# Mutating a minibinder against TsaE

A tryptophan on a helix of TsaE lay at the heart of the binding site, with acidic residues around it and a loop bearing tyrosine and threonine nearby. The target was this tRNA threonylcarbamoyladenosine biosynthesis protein from Pseudomonadota, and the binder was an 86-residue minibinder. All structures were generated by a model, and effects on binding were predicted from them, not measured.

Target sequence: MNVFLADEAETLAFAGRFFAERVRPGWVVYLHGQLGAGKTTFVRGCLRATGYQGIVKSPTYTLVEEYRLDNGLTLYHFDLYRLNDSSELEWMGIRDYFRPDSIAFIEWPERGAGLLPAPDAEVALKPQGQGRVIGLTEASSTTAD

Starting binder: NLERLIEQMELLRRAFSALYKGKPSEMSGEEIRVVRELVADSDEDRAMFRRLLSGGFASEEERKSEIRQLFSRLYKKLAKKLREAQ

This is the structural model for those sequences.
């Protein structure tokens, strides 16, 4: 589905509703969009829905950030923009992050193609005027059963 | 300083890419120096880095496992400094 969001506040609110209503333990979420399209704002909105009130910045240089949630889950936020090549994911142990008790949000997932798990949802953000259009696709949305 | 720490993280990752590919001779002097600084406080880590430079592993699986474990330890040290600088 596609939704227009007029500003950062609407993006945060939409992300929070998405997280609260759709995201489940073990989910992997791909975040698509150009630099500045709102990918990190989307992650921040999701984290605020868990009660997290701290700083949320993209882990561009660290590749991953970890957030321990009050319900015992761990949220991992990846930014693969500066990945040198996809084999780097193997020696950094990226597969160890995709656990039944974790949720992963991955910015620039195409940089890790072939080594990432299939996503449970994909979020595409495209700037439009002073806002953005968000396309949301869930892996199970095409299954009748 | 944030710029220096960013450069050190990039050098660390390049160093470990070279190690993982089995090409330690392709590491630059700067890459070697960053790893040496990060292992300086641990006899075990220093010994492991020397072994990764010289070889002598029983299998590729063992070698790659040791690379992942050493990277994890060094990455955590540097990532903490980066977060504190931001």

On binder helix 1, I6 and M9 rested against target Y61 and T62, while F16 and Y20 met the tryptophan, W91. Binder R13 lay against target L63 and W91, paired with E88 and hydrogen-bonded to the R82 backbone. From helix 4, R68 and F71 also reached target W91, while Y75 and R83 engaged the target's T62 to E65 segment.

Each round mutated the reference, meaning the best design so far, beginning with this one.

## Round 1: I67V, R68Y, L82F

I67V, R68Y and L82F, all on helix 4, lowered predicted affinity and were discarded. Binder R68 had touched target W91 and formed a salt bridge with D96; tyrosine instead met M92 and G93 and hydrogen-bonded to D96. Binder V67 lost a faint contact with target W91, while F82 reached target Y61 as well as T62. Elsewhere, binder K21 lost its salt bridge to target D85. The lost charge pairs may have outweighed the added packing.

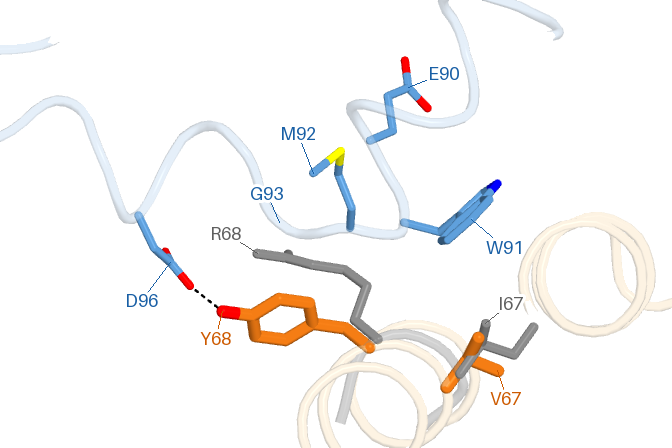
R68Y and I67V near target W91, M92, G93 and D96, with old side chains gray, new ones orange and target residues blue. Dashes in these pictures mark polar contacts in a single prediction; only those that persist from model to model count as bonds in the text.

## Round 2: F16S, R68L, R83G

F16S, R68L and R83G were computed to be strongly unfavorable, so the reference stayed. The variant could not be placed reliably on the target. It lacked the ring that had met target W91 and the arginines that had paired with target D96 and E65, and any of these losses could have mattered.

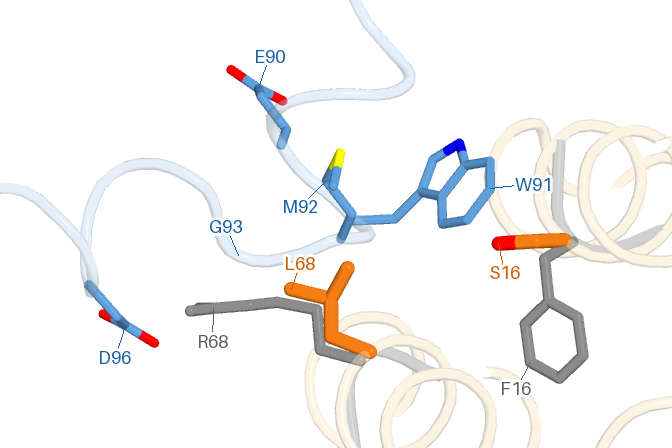
R68L and F16S, laid onto the earlier design's pose, near target W91, M92 and D96.

## Round 3: S17A, K21L, I67R

S17A, K21L and I67R were predicted to weaken binding and were not kept. Binder S17 and I67 had only grazed target W91, while K21 had paired with target D85. Leucine could not form that salt bridge, but the binding geometry was too uncertain to establish a cause.

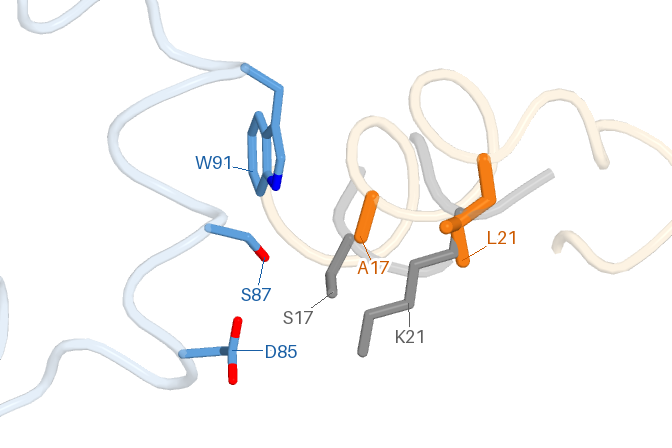
S17A and K21L beside target D85, S87 and W91.

## Round 4: E10Q, S17D, K21F

With E10Q, S17D and K21F on helix 1, predicted affinity was much lower, and the reference stood. No dependable complex emerged. Binder E10 and K21 lost the charges that had paired with target R82 and D85, and the new aspartate may have been repelled by the acidic patch around target D85 and E88.

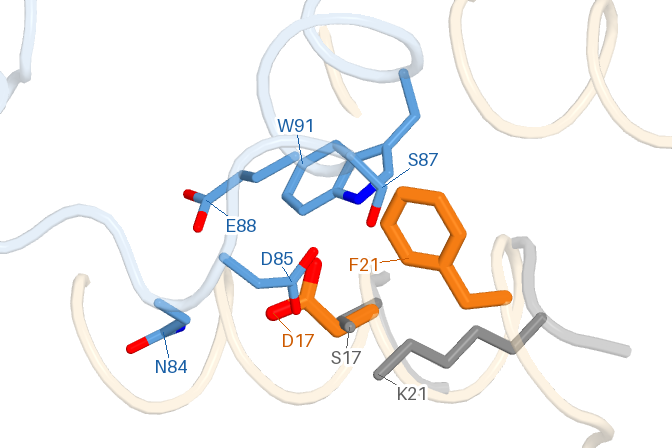
K21F and S17D, superimposed on the earlier pose, near target D85, E88 and W91.

## Round 5: R13Q, R14G

R13Q and R14G were predicted to weaken binding greatly and were dropped. The variant's placement was uncertain. Glutamine, shorter and neutral, could not reproduce the salt bridge from binder R13 to target E88. Binder R14 had only brushed target N84, but glycine there may have destabilized helix 1.

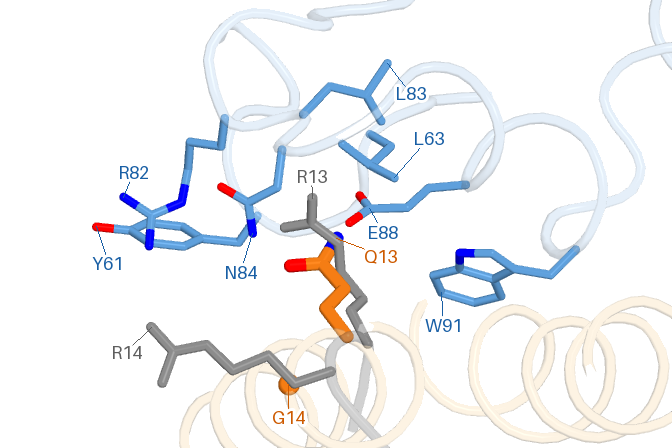
R13Q and R14G with target L63, R82, N84, E88 and W91.

## Round 6: E10M, Y75M, Q86L

The combination of E10M, Y75M and Q86L was computed to be unfavorable and was set aside. Its contacts could not be read with confidence. Binder Y75 had hydrogen-bonded to the backbone of target T62 and V64, which a methionine side chain could not do in the same way. Binder E10 also gave up the charge that paired with target R82, while the terminal Q86 had scarcely met target K57.

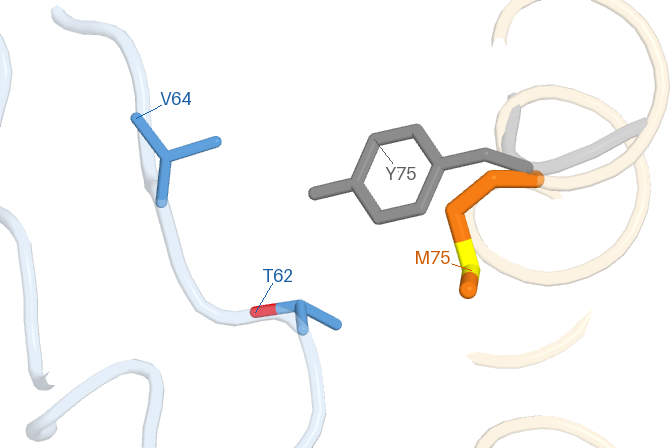
Y75M, laid onto the earlier pose, beside target T62 and V64.

## Round 7: R13D, Y20L, R83N

R13D, Y20L and R83N sharply lowered predicted affinity, leaving the reference unchanged. No reliable binding mode was found. Aspartate at binder position 13 would have faced target E88 with a like charge, a plausible penalty. The other mutations removed the hydroxyl bonded to target E90 and the charge paired with target E65.

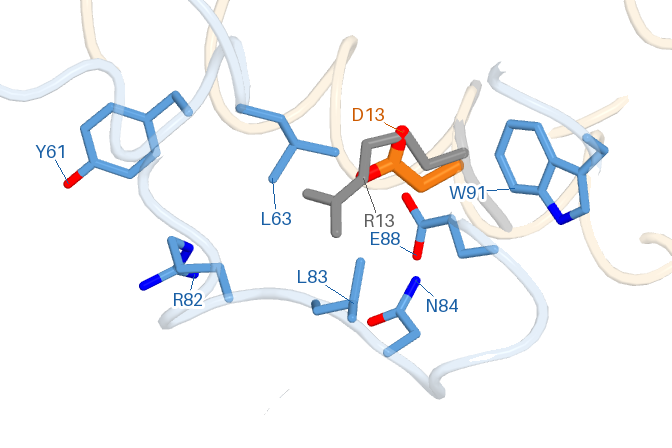
R13D, overlaid on the earlier pose, among target L63, R82, E88 and W91.

## Round 8: Y20W, F71Y

Y20W and F71Y were predicted to strengthen binding, and this variant became the reference. On helix 1, W20 gave up the hydrogen bond to target E90 but lay against both E90 and W91. On helix 4, Y71 kept the contacts with target W91 and M92. Larger aromatic side chains may have covered this nonpolar patch more fully, although neither mutation was tested alone.

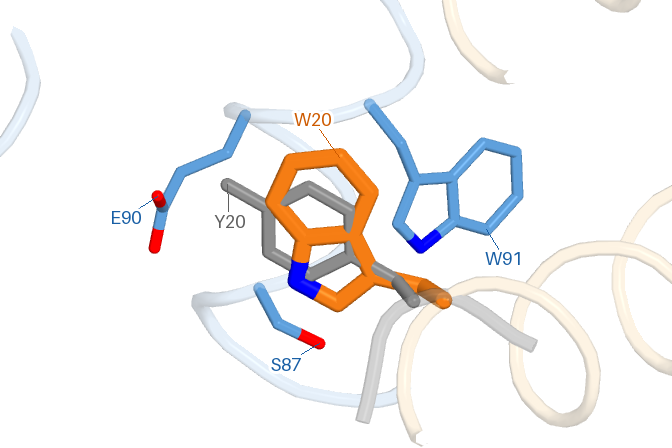
Y20W beside target S87, E90 and W91.

## Round 9: R13K, S17R

Predicted affinity was far lower with R13K and S17R, and neither was kept. Binder K13 retained the salt bridge to target E88 but lost arginine's packing against L63 and W91 and its hydrogen bond to the R82 backbone. Binder R17 made fuller contact with target W91 than serine had. Positive charge alone therefore seemed insufficient at position 13, though S17R may have shared the cost.

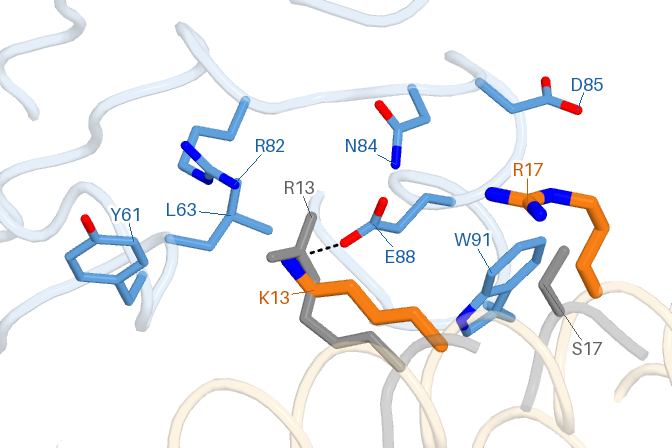
R13K and S17R with target L63, R82, E88 and W91.

## Round 10: F16Y, Y71M

F16Y and Y71M were computed to be highly unfavorable and were rejected. Both binder rings had rested on target W91, and the variant had no trustworthy placement. A poorly accommodated hydroxyl at position 16 or the loss of a flat ring at 71 could have disturbed that packing.

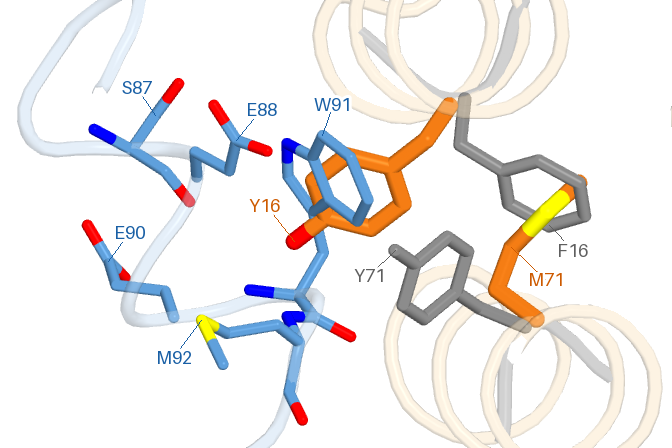
F16Y and Y71M, laid onto the earlier pose, near target E88, W91 and M92.

## Round 11: E10M, K21E, Y75H

E10M, K21E and Y75H raised predicted affinity and were carried forward. Binder E10 no longer had a stable contact in the reference, and M10 lightly touched target Y61. Binder E21 lost lysine's salt bridge to target D85. Binder H75 shed tyrosine's packing and its bond to target V64, but kept the hydrogen bond to the T62 backbone. Meanwhile, binder S17 settled against target W91.

These contacts did not readily explain the gain. Histidine's ability to hydrogen-bond may have distinguished it from the methionine of round 6, although the accompanying residues differed too.

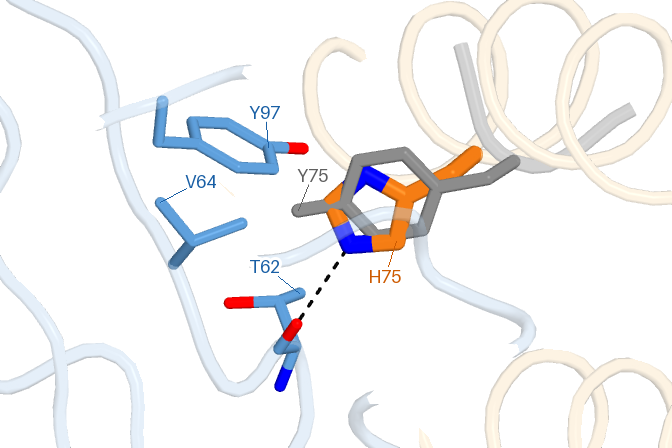
Y75H near target T62, V64 and Y97.

## Round 12: S17R, I67V, Q69E

S17R, I67V and Q69E were predicted to weaken binding, so the reference held. Binder R17 lay against target W91 as serine had, V67 remained marginal there, and position 69 had no lasting target contact in either form. The contacts left the decline unexplained.

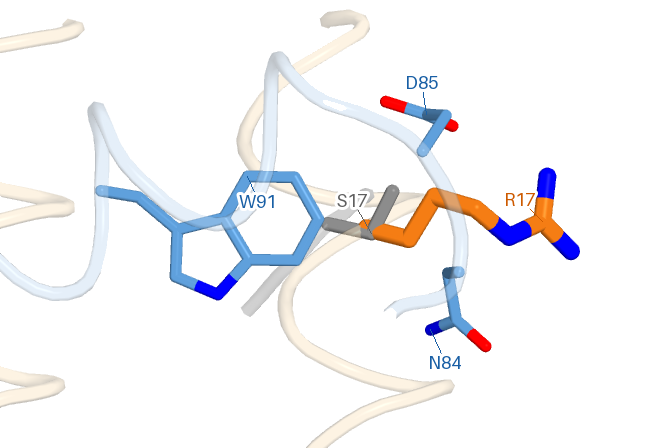
S17R beside target N84, D85 and W91.

## Round 13: I6N, A79M, Q86L

I6N, A79M and Q86L gave lower predicted affinity and were discarded. Binder N6 still met target Y61, and M79 on helix 4 gained packing against target T62. However, L86 made less contact with target K57 than glutamine had, and binder S17 lost its packing on target W91. Those losses may have outweighed the methionine's contribution.

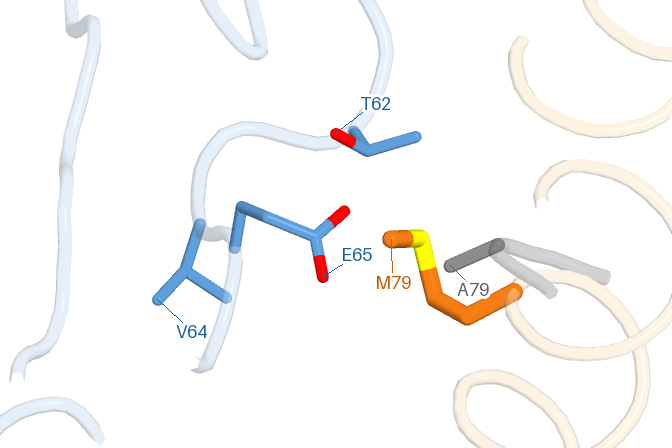
A79M with target T62, V64 and E65.

## Round 14: S17R, Q69E

S17R and Q69E, this time without I67V, were computed to be unfavorable and were dropped. Binder R17 added a salt bridge to target D85 and stayed against W91, while E69 again had no steady partner. The new charge pair was evidently not enough. Every variant containing S17R fared worse, suggesting a poor fit for arginine there, though it was never isolated.

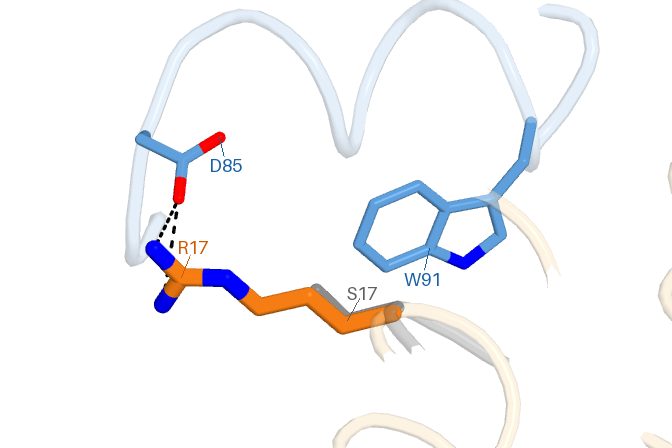
S17R with target D85 and W91.

## Round 15: M9L, R68Y, Q86S

M9L, R68Y and Q86S were predicted to weaken binding severely, and the reference remained. Binder L9 preserved the contact with target T62, but S86 lost the one with target K57. Binder Y68 kept arginine's packing against target W91 and G93 and added a hydrogen bond to D96. As in round 1, removing a positive charge near this acidic surface may have been costly.

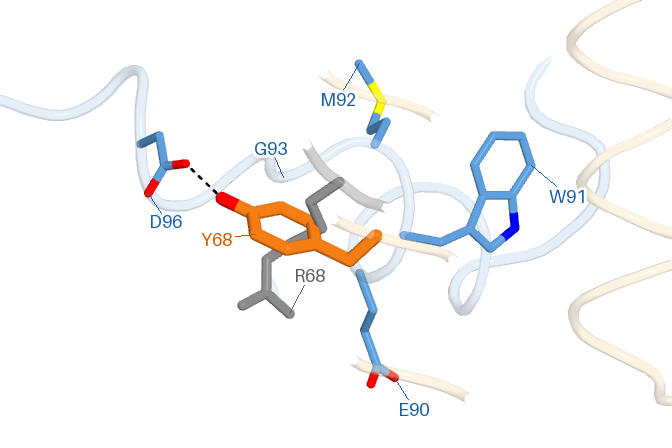
R68Y near target W91, G93 and D96.

## Round 16: E66T, A79N, L82I

E66T, A79N and L82I on helix 4 were computed to be favorable, giving a new reference. Binder A79 had only skimmed target T62, whereas asparagine hydrogen-bonded to target E65, its amide suiting the carboxylate. Binder position 66 still lacked a steady contact, and 82 stayed marginal at target T62. The new bond was the most visible explanation, but its contribution was not separated from the others.

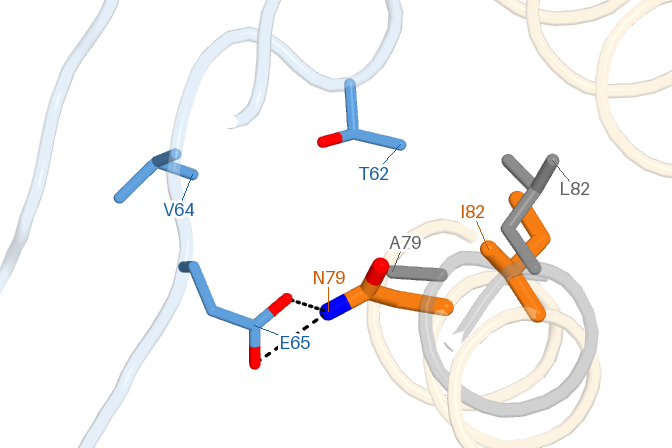
A79N and L82I beside target T62, V64 and E65.

## Round 17: I6E, F16W, S17Q

I6E, F16W and S17Q left predicted affinity essentially unchanged and were not adopted. Binder E6 and W16 maintained the contacts with target Y61 and W91, respectively. Binder Q17 gained hydrogen bonds to target S87 and W91, while binder R68 lost its packing against target G93. Gains and losses may have cancelled.

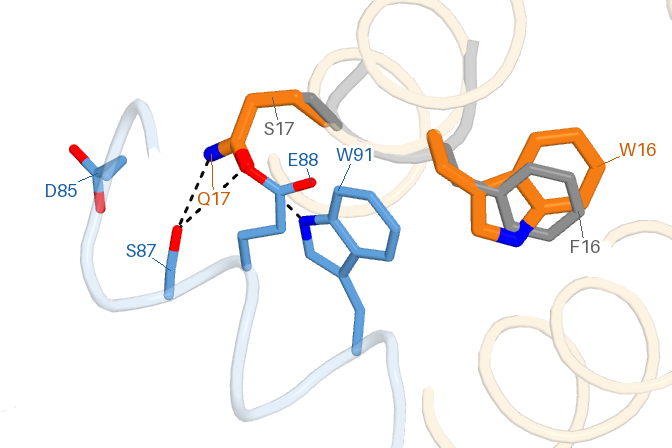
S17Q and F16W near target D85, S87, E88 and W91.

## Round 18: I6V, F16E, R83E

With I6V, F16E and R83E, predicted affinity was much lower, and the reference was retained. The variant could not be positioned with confidence. One glutamate replaced the ring against target W91, and the other put a like charge opposite target E65. Both seemed likelier causes than the smaller side chain facing target Y61.

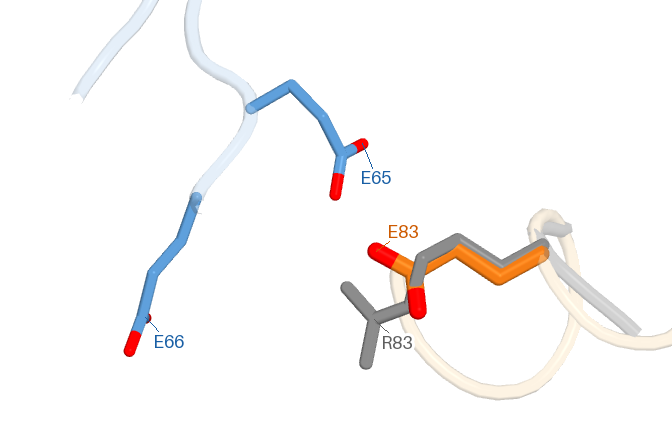
R83E, laid onto the earlier pose, near target E65 and E66.

## The final design

The best design was the round 16 reference, with far higher predicted affinity than the start. It carried E10M, Y20W, K21E, E66T, F71Y, Y75H, A79N and L82I.

Final binder: NLERLIEQMMLLRRAFSALWEGKPSEMSGEEIRVVRELVADSDEDRAMFRRLLSGGFASEEERKSTIRQLYSRLHKKLNKKIREAQ

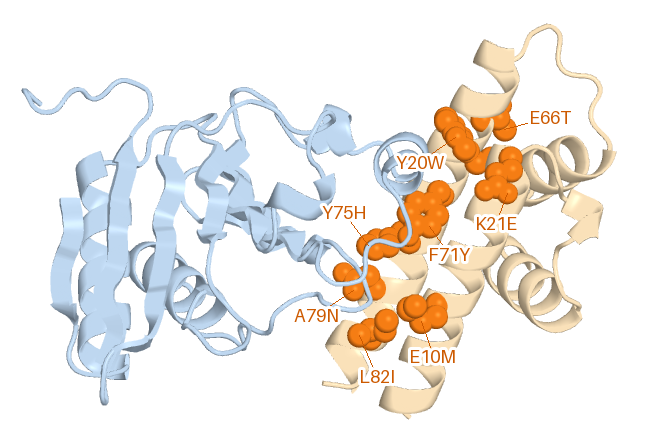
The final complex, with the target pale blue, the binder pale orange and side chains that differ from the start as orange spheres.

## What TsaE wanted from a binder

The predictions favored aromatic side chains at binder positions 16, 20 and 71 around target W91, with R68 alongside. Phenylalanine suited position 16, and tryptophan was tolerated in one combination. They also favored arginine at 13, which in the final complex paired with target E88, lay against L63 and W91, and hydrogen-bonded to the Y61 and R82 backbones.

Along the target's Y61 to E65 stretch, the favored design combined nonpolar packing from I6, M9 and M10 with polar contacts: H75 to the target T62 backbone, and N79 and R83 to target E65. The salt bridge to target D85 appeared dispensable, since binder E21 was tolerated close to that like charge.

Because mutations always came in groups, individual effects remained inferences. The predictions argued against replacing binder R13, R68 or R83, removing the rings at 16 or 71, placing arginine at 17, or setting acidic side chains directly opposite target E88 and E65.